The target is a nonstructural protein from unclassified Microviridae, possibly a single domain of it.

Target sequence: MKLYAIKDKAMGFNSPFGANNNYHAQRMTADSMRDEKSLLSTHPEDYDLYELGEYDTDTGTIKPEVKFMNNLSDFKA

Starting nanobody, numbered sequentially along the chain: QVQLVESGGGLAQAGGSLRLSCAASGRTFSKYYMAWFRQPPGKEREFVAAGDWDEGITYYADSVKGRFTISRDNAKNTVYLQMNSLKPEDTAVYYCAASRVFLPGRIGLYRYWGQGTQVTVSS

The two are predicted to dock like this:
Amino acid sequence: MKLYAIKDKAMGFNSPFGANNNYHAQRMTADSMRDEKSLLSTHPEDYDLYELGEYDTDTGTIKPEVKFMNNLSDFKA
Amino acid sequence: QVQLVESGGGLAQAGGSLRLSCAASGRTFSKYYMAWFRQPPGKEREFVAAGDWDEGITYYADSVKGRFTISRDNAKNTVYLQMNSLKPEDTAVYYCAASRVFLPGRIGLYRYWGQGTQVTVSS
């Protein structure tokens, strides 16, 4: 399982979420932006999507690997 | 920032094959997810194929699945579309496109487009 988070460039990282892969995480991010009144939708340039690492669901261990993926403006047509 | 040039289009007979190429230039091509779209005569532009080679994931439109194959050569910054078992309904202008996100079929998210290459399949 891979861990991800949206970073508010001014305020820091939001709570992490899990997804199976980068494609799934990008779909979840796009879905979270469907509220056109949310800050994610109105100011997407202020937010970045990051991969944070791998979470082993059998052992509860985390292998951290912080990696920039997208600015949320990438998700606006 | 990304420039895309398609090539390899032309005339083919039904049942034949063509291989399209899309050369990327101007930027690091590895930051983008590449896809093929096509526009048949008198129709809207439609999704054909897309790939995420870092994760080994490919998607195809149902109408081309099993006949077309998308592939990439990272050393040449080039994406290919191998088109086998061509049908007259495959006649279209074929476009290469690039997006920062891998959401195949979401045409509005593809920010960079090639000029297109004509494929004509006769019966």

All structures and binding effects here are model predictions, and experiments might show something different.

The first design changes the nanobody's arginine 100 to asparagine and arginine 111 to aspartate, both in CDR3, and is predicted to weaken binding. In the starting complex, Arg100 forms a salt bridge with the target's Asp74 and hydrogen bonds to Met69 and Asn70 on a strand, while Arg111 bonds to the target backbone at Ser73 and Lys76. The variant cannot be placed with confidence, so its contacts are unknown. Both replacements are shorter and give up a positive charge, which probably suits this region poorly. The starting nanobody remains the running best.

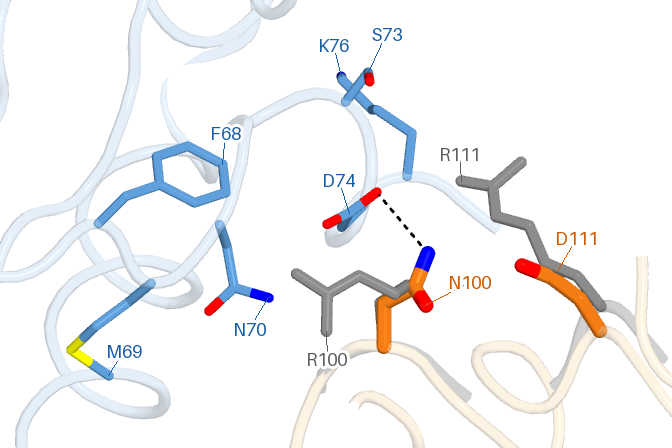
Arginine 100 to asparagine and arginine 111 to aspartate near target Met69, Asn70, Ser73, Asp74 and Lys76, with old side chains gray, new ones orange and target residues blue. These views use one predicted model apiece and draw its polar contacts as dashes; the text counts only contacts that most of the models share.

With phenylalanine 102 to threonine and leucine 109 to glutamate, computed binding goes down sharply. These CDR3 residues originally rest on aromatic rings of the target, Phe102 on Tyr23 and Leu109 on Phe75. No reliable complex emerges, but polar side chains would plausibly cover those rings less well. The pair is dropped.

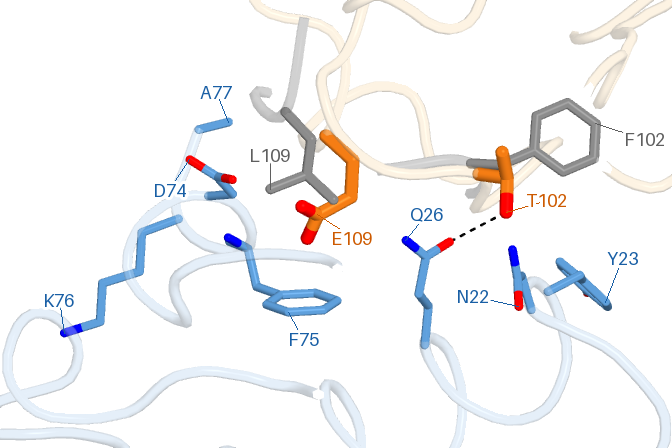
Phenylalanine 102 to threonine and leucine 109 to glutamate, with target Tyr23, Gln26 and Phe75.

Combining arginine 100 to methionine with leucine 109 to aspartate is expected to reduce affinity greatly. The binding mode is again unresolved. Methionine retains much of arginine's length but cannot form its salt bridge to the target's Asp74, and aspartate puts a charge where leucine met the target's Phe75. Either could be responsible, and neither is kept.

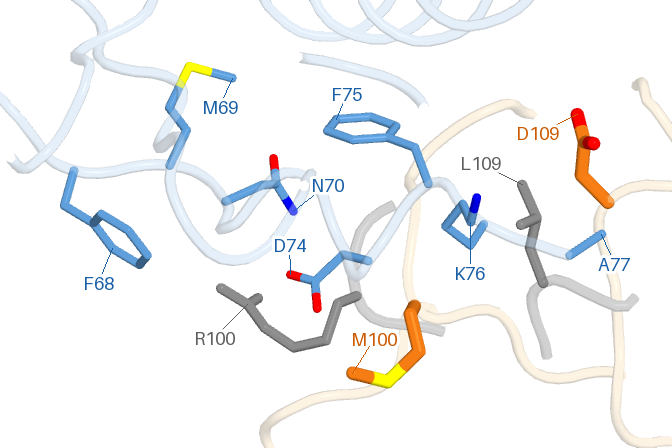
Arginine 100 to methionine and leucine 109 to aspartate beside target Met69, Asn70, Asp74 and Phe75.

Lysine 31 to asparagine in CDR1, together with isoleucine 57 to leucine in CDR2, leaves predicted binding about the same. Position 31 has no lasting contact with the target in either form, and Leu57 lies against the target's loop residue Asn21 just as isoleucine does. That contact seems indifferent to where the side chain branches. The starting sequence stays in place.

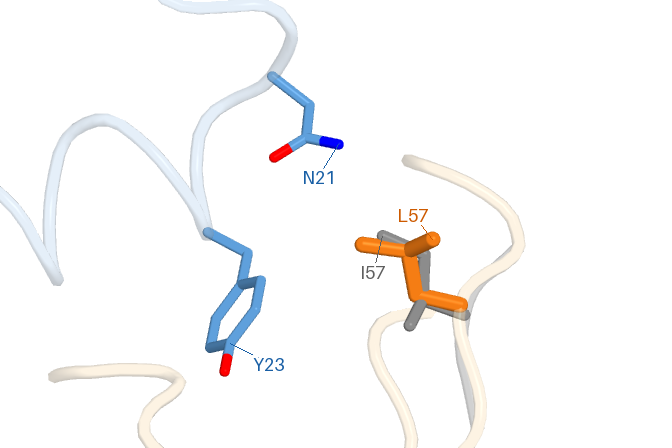
Isoleucine 57 to leucine next to target Asn21 and Tyr23.

Aspartate 52 to glutamate in CDR2 and glycine 108 to aspartate in CDR3 are together predicted to strengthen binding. Position 52 makes no consistent target contact before or after, but Asp108 rests against the target's terminal Ala77, which glycine only grazed. Elsewhere, the nanobody's Ile57 picks up target Tyr23 and Val101 picks up Gln26, while its Glu55 lets go of Asn22 and Pro104 loosens from Tyr23. Filling the space beside Ala77 may help, although the substitutions cannot be credited separately. Both are carried forward in the new running best.

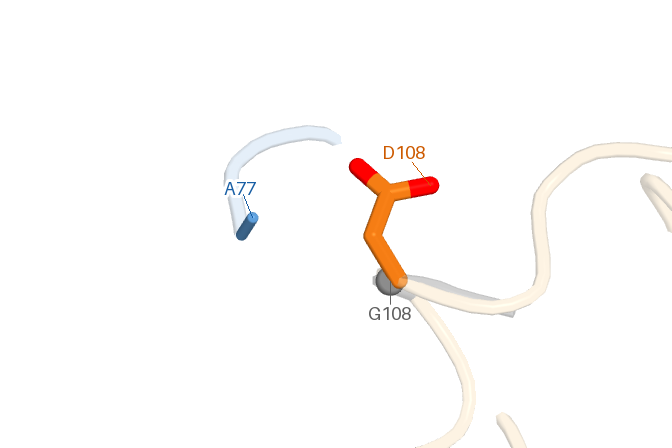
Glycine 108 to aspartate beside target Ala77.

Affinity is expected to fall with tyrosine 33 to phenylalanine and arginine 111 to tyrosine. Position 33, in CDR1, only brushes the target's Gln26 with or without its hydroxyl. Tyr111 keeps a hydrogen bond to the target backbone at Lys76 but loses the one at Ser73. Arginine's guanidinium group can bridge several backbone oxygens more readily than a hydroxyl can, which may account for the decline. The running best is unchanged.

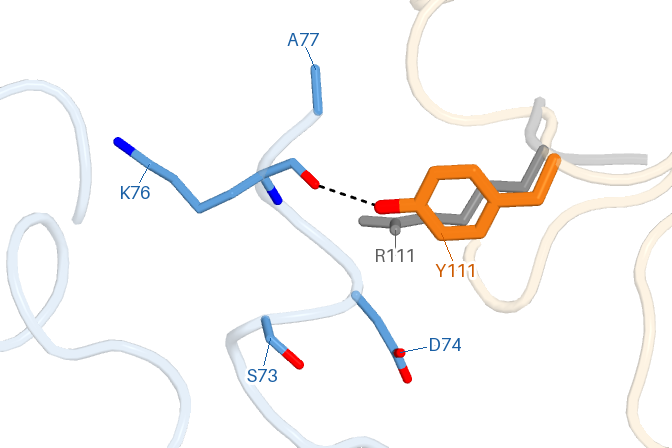
Arginine 111 to tyrosine, with target Ser73, Asp74, Lys76 and Ala77.

Pairing tyrosine 33 to phenylalanine with leucine 103 to isoleucine is predicted to weaken binding. Ile103 retains leucine's contacts with the target's Arg27 and Phe75. Phe33 now meets the target's Tyr23, as do the nanobody's Glu52 and Glu55, while its Tyr59 leaves that ring and Val101 leaves target Asp74. This reshuffling offers no clear explanation. The change at 33 is shared with the previous design but is never tested alone, and both substitutions are discarded.

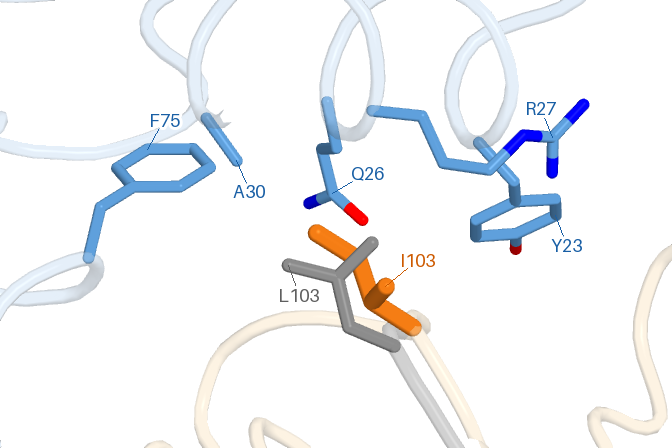
Leucine 103 to isoleucine among target Tyr23, Gln26, Arg27, Ala30 and Phe75.

Computed binding drops steeply for arginine 100 to phenylalanine with proline 104 to aspartate. The model finds no dependable arrangement for the complex. A phenyl ring can supply neither arginine's charge pairing with target Asp74 nor its hydrogen bond to the Met69 backbone. Pro104 only skims the target's Tyr23 at this stage, though replacing it could also alter the shape of CDR3. Neither change is retained.

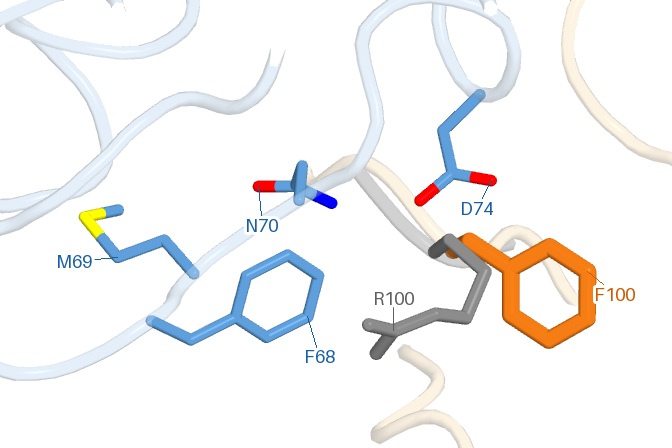
Arginine 100 to phenylalanine near target Phe68, Met69, Asn70 and Asp74.

The next design takes phenylalanine 102 to isoleucine and glycine 105 to aspartate, and is expected to enhance affinity. Ile102 preserves both the packing against target Tyr23 and the backbone hydrogen bond to Gln26, so an aromatic ring appears unnecessary here. Asp105 forms a salt bridge with Arg27 on the same target helix, where glycine had no stable contact. The nanobody's Glu55 also regains target Asn22, Ile57 moves from Tyr23 to Asn21, and Leu103 loses Phe75. The new charge pair is a likely contributor, though it is not isolated. This becomes the running best, with both substitutions.

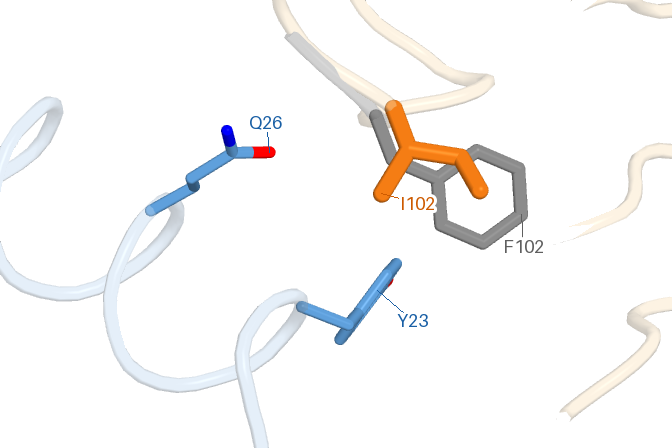
Phenylalanine 102 to isoleucine against target Tyr23 and Gln26.

On its own, valine 101 to isoleucine is predicted to weaken binding. This CDR3 side chain sits between the target's helices, touching Gln26, Asp74 and Phe75 before and after the change. However, the neighboring Arg100 loses its salt bridge to target Asp74. The site seems so snug that one extra carbon disturbs the loop, and valine stays.

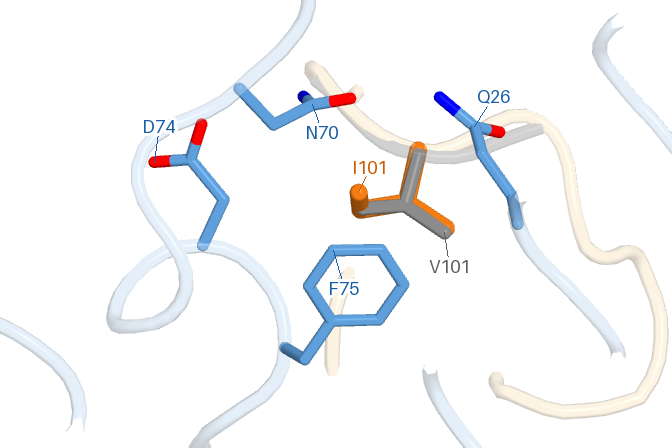
Valine 101 to isoleucine amid target Gln26, Asn70, Asp74 and Phe75.

Changing glutamate 52 to glutamine lowers computed binding. Glutamate only grazes the target's Asn22, and glutamine is similarly marginal at Asn22 and Tyr23, while the nanobody's Pro104 loses its packing with Tyr23. The side chains are nearly the same size, so the negative charge may matter indirectly, but the contacts do not show how. Glu52 is kept.

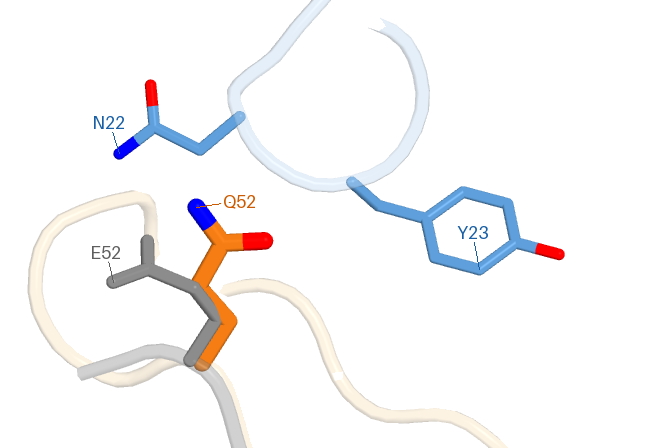
Glutamate 52 to glutamine near target Asn22 and Tyr23.

Tyrosine 59 to isoleucine, in CDR2, makes no appreciable difference to predicted affinity. Both side chains lie against the target's Tyr23, suggesting that a nonpolar surface is enough and that the ring and hydroxyl add little. The running best keeps its tyrosine.

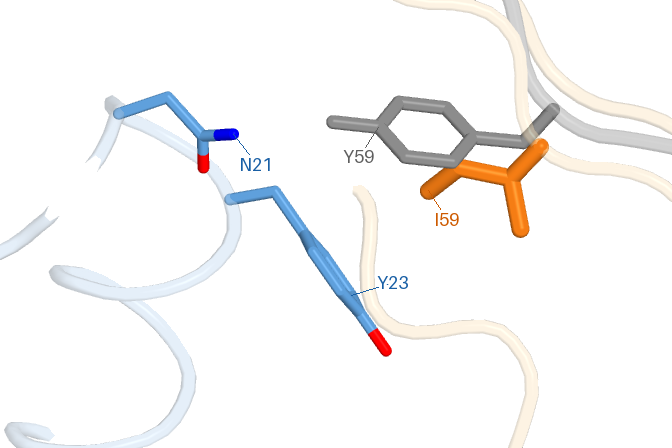
Tyrosine 59 to isoleucine beside target Asn21 and Tyr23.

Tyrosine 59 to tryptophan with valine 101 to asparagine is expected to reduce affinity substantially. Trp59 still contacts the target's Tyr23. Asn101 touches Phe75 and hydrogen bonds to the Asp74 backbone, but gives up valine's packing with Gln26 and Asp74. Nearby, the nanobody's Arg100 loses a hydrogen bond to target Gln26, Arg106 loses one to Phe75, and Pro104 slips off Tyr23, although Leu103 regains Phe75. A polar amide probably fills valine's site poorly, but the bulky tryptophan may share the blame. Both are set aside.

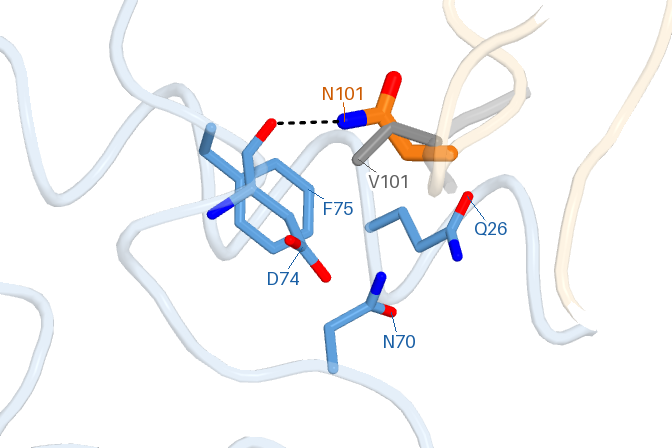
Valine 101 to asparagine, with target Gln26, Asn70, Asp74 and Phe75.

When arginine 100 goes to asparagine and arginine 111 also goes to asparagine, computed binding goes down. Asn100 keeps its backbone hydrogen bonds to the target's Gln26 and Asn70, but trades the Asp74 salt bridge for a neutral hydrogen bond and no longer reaches Met69. Asn111 loses its hold on the target altogether, including the bond to Lys76, and Pro104 comes away from target Tyr23. Asparagine appears to lack the reach and charge these positions use, so the arginines remain.

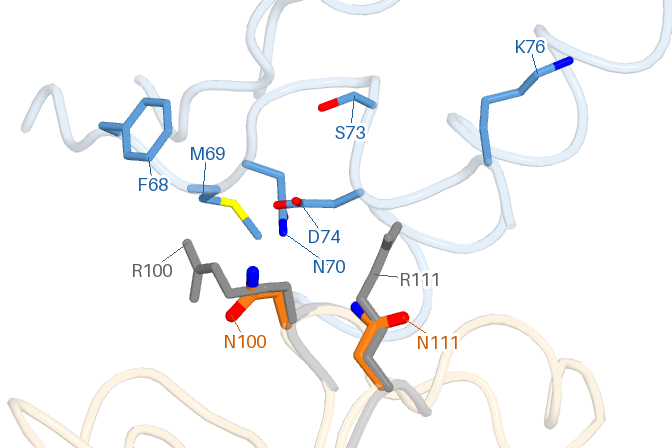
Arginine 100 to asparagine and arginine 111 to asparagine near target Met69, Asn70, Ser73, Asp74 and Lys76.

Leucine 103 to glutamate, combined with aspartate 105 to glycine, is predicted to weaken binding severely. In the running best, Leu103 lies along the target's Tyr23, Gln26 and Arg27, and Asp105 pairs with Arg27. The variant's placement is too uncertain to interpret, so nothing shows that glutamate can take over the salt bridge. Earlier designs dock with Gly105, which suggests that a charge on leucine's packing surface adds to the cost. The pair is not adopted.

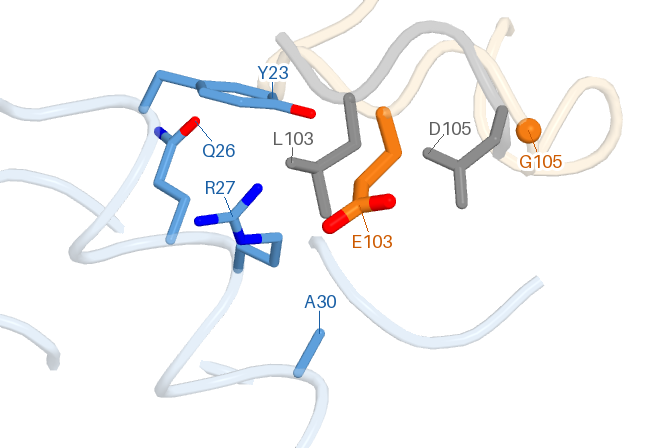
Leucine 103 to glutamate and aspartate 105 to glycine along target Tyr23, Gln26, Arg27 and Ala30.

Expected affinity declines with valine 101 to leucine. Leucine contacts the same target residues, Gln26, Asp74 and Phe75, but the nanobody's Arg100 loses hydrogen bonds to Gln26 and Met69, and its Pro104 loses Tyr23. As with isoleucine, a larger side chain seems to fit at its neighbors' expense. Valine is retained.

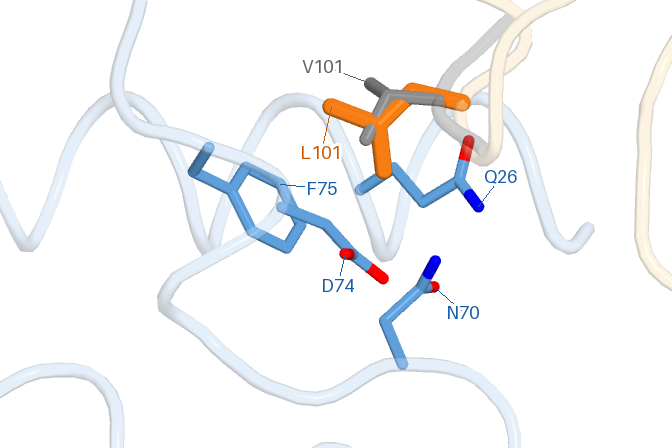
Valine 101 to leucine amid target Gln26, Asn70, Asp74 and Phe75.

Aspartate 105 to tryptophan and leucine 109 to phenylalanine together bring a large fall in computed binding. There is no trustworthy structure to inspect. Tryptophan necessarily removes the salt bridge to the target's Arg27, and phenylalanine may be too bulky where leucine fits against the target's Phe75 and Lys76. Their effects cannot be separated, and the running best stands.

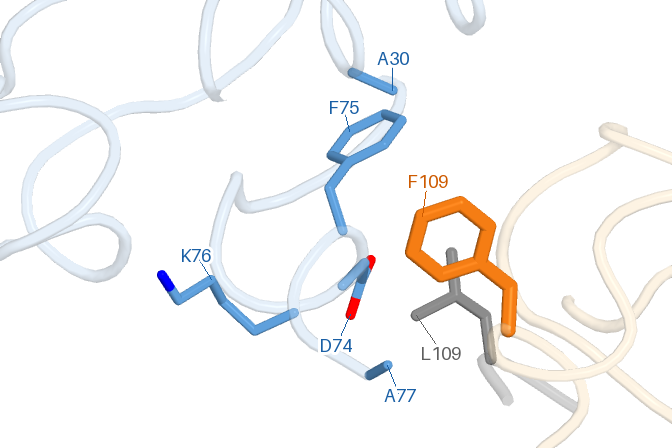
Leucine 109 to phenylalanine beside target Ala30, Phe75, Lys76 and Ala77.

Proline 104 to tyrosine is predicted to strengthen binding. Both residues contact the target's Tyr23, but proline's contact has come and gone across the designs, and a broad aromatic ring plausibly covers it better. The nanobody's Leu103 also recovers target Phe75, while the hydrogen bonds from its Arg100 to Gln26 and Arg106 to Phe75 disappear. As the only substitution, it accounts for the gain, whether through packing or a shift in the loop, and it is kept.

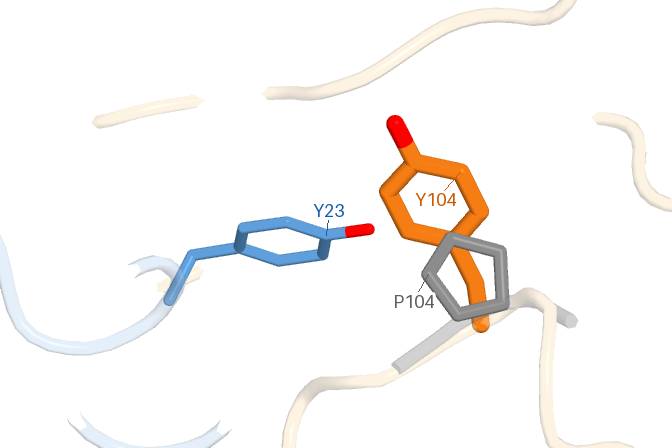
Proline 104 to tyrosine against target Tyr23.

That design is the best overall, with a confidently modelled interface and much stronger predicted binding than the start. It carries Glu52, Ile102, Tyr104, Asp105 and Asp108.

Final sequence: QVQLVESGGGLAQAGGSLRLSCAASGRTFSKYYMAWFRQPPGKEREFVAAGEWDEGITYYADSVKGRFTISRDNAKNTVYLQMNSLKPEDTAVYYCAASRVILYDRIDLYRYWGQGTQVTVSS

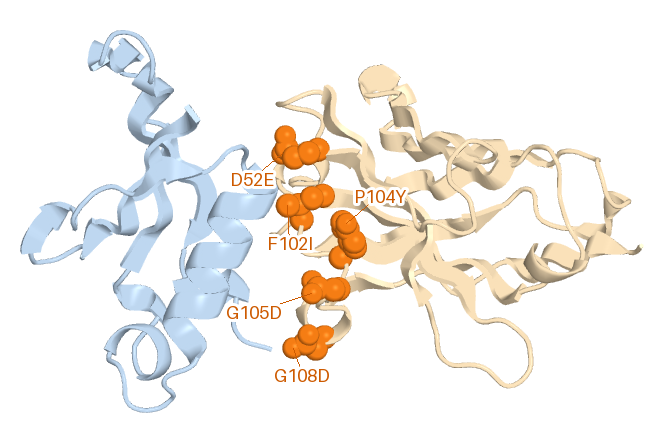
The whole final complex, with the target pale blue, the nanobody pale orange and side chains that differ from the start as orange spheres.

The predictions favor a binder whose CDR3 covers the target's Tyr23 and Phe75 with nonpolar side chains and meets the nearby charges with opposite ones. On the nanobody, that means a compact valine at 101, a hydrophobic residue at 102, leucines at 103 and 109, and tyrosine at 104. Around this core, the preferred designs have Arg100 paired with target Asp74, Asp105 paired with Arg27, Arg111 reaching the backbone at Ser73 and Lys76, and Asp108 against Ala77. In CDR2, Asp54 and Glu55 pair with the target's Lys67 and Lys2, although neither is varied, and glutamate is preferred to glutamine at 52. Positions 57 and 59 tolerate the aliphatic replacements tried.

The predictions most clearly disfavor enlarging Val101 or neutralizing Glu52. On the evidence of paired substitutions, they also argue against replacing Arg100, Arg111 or Asp105, and against polar or charged side chains at 101, 102, 103 and 109.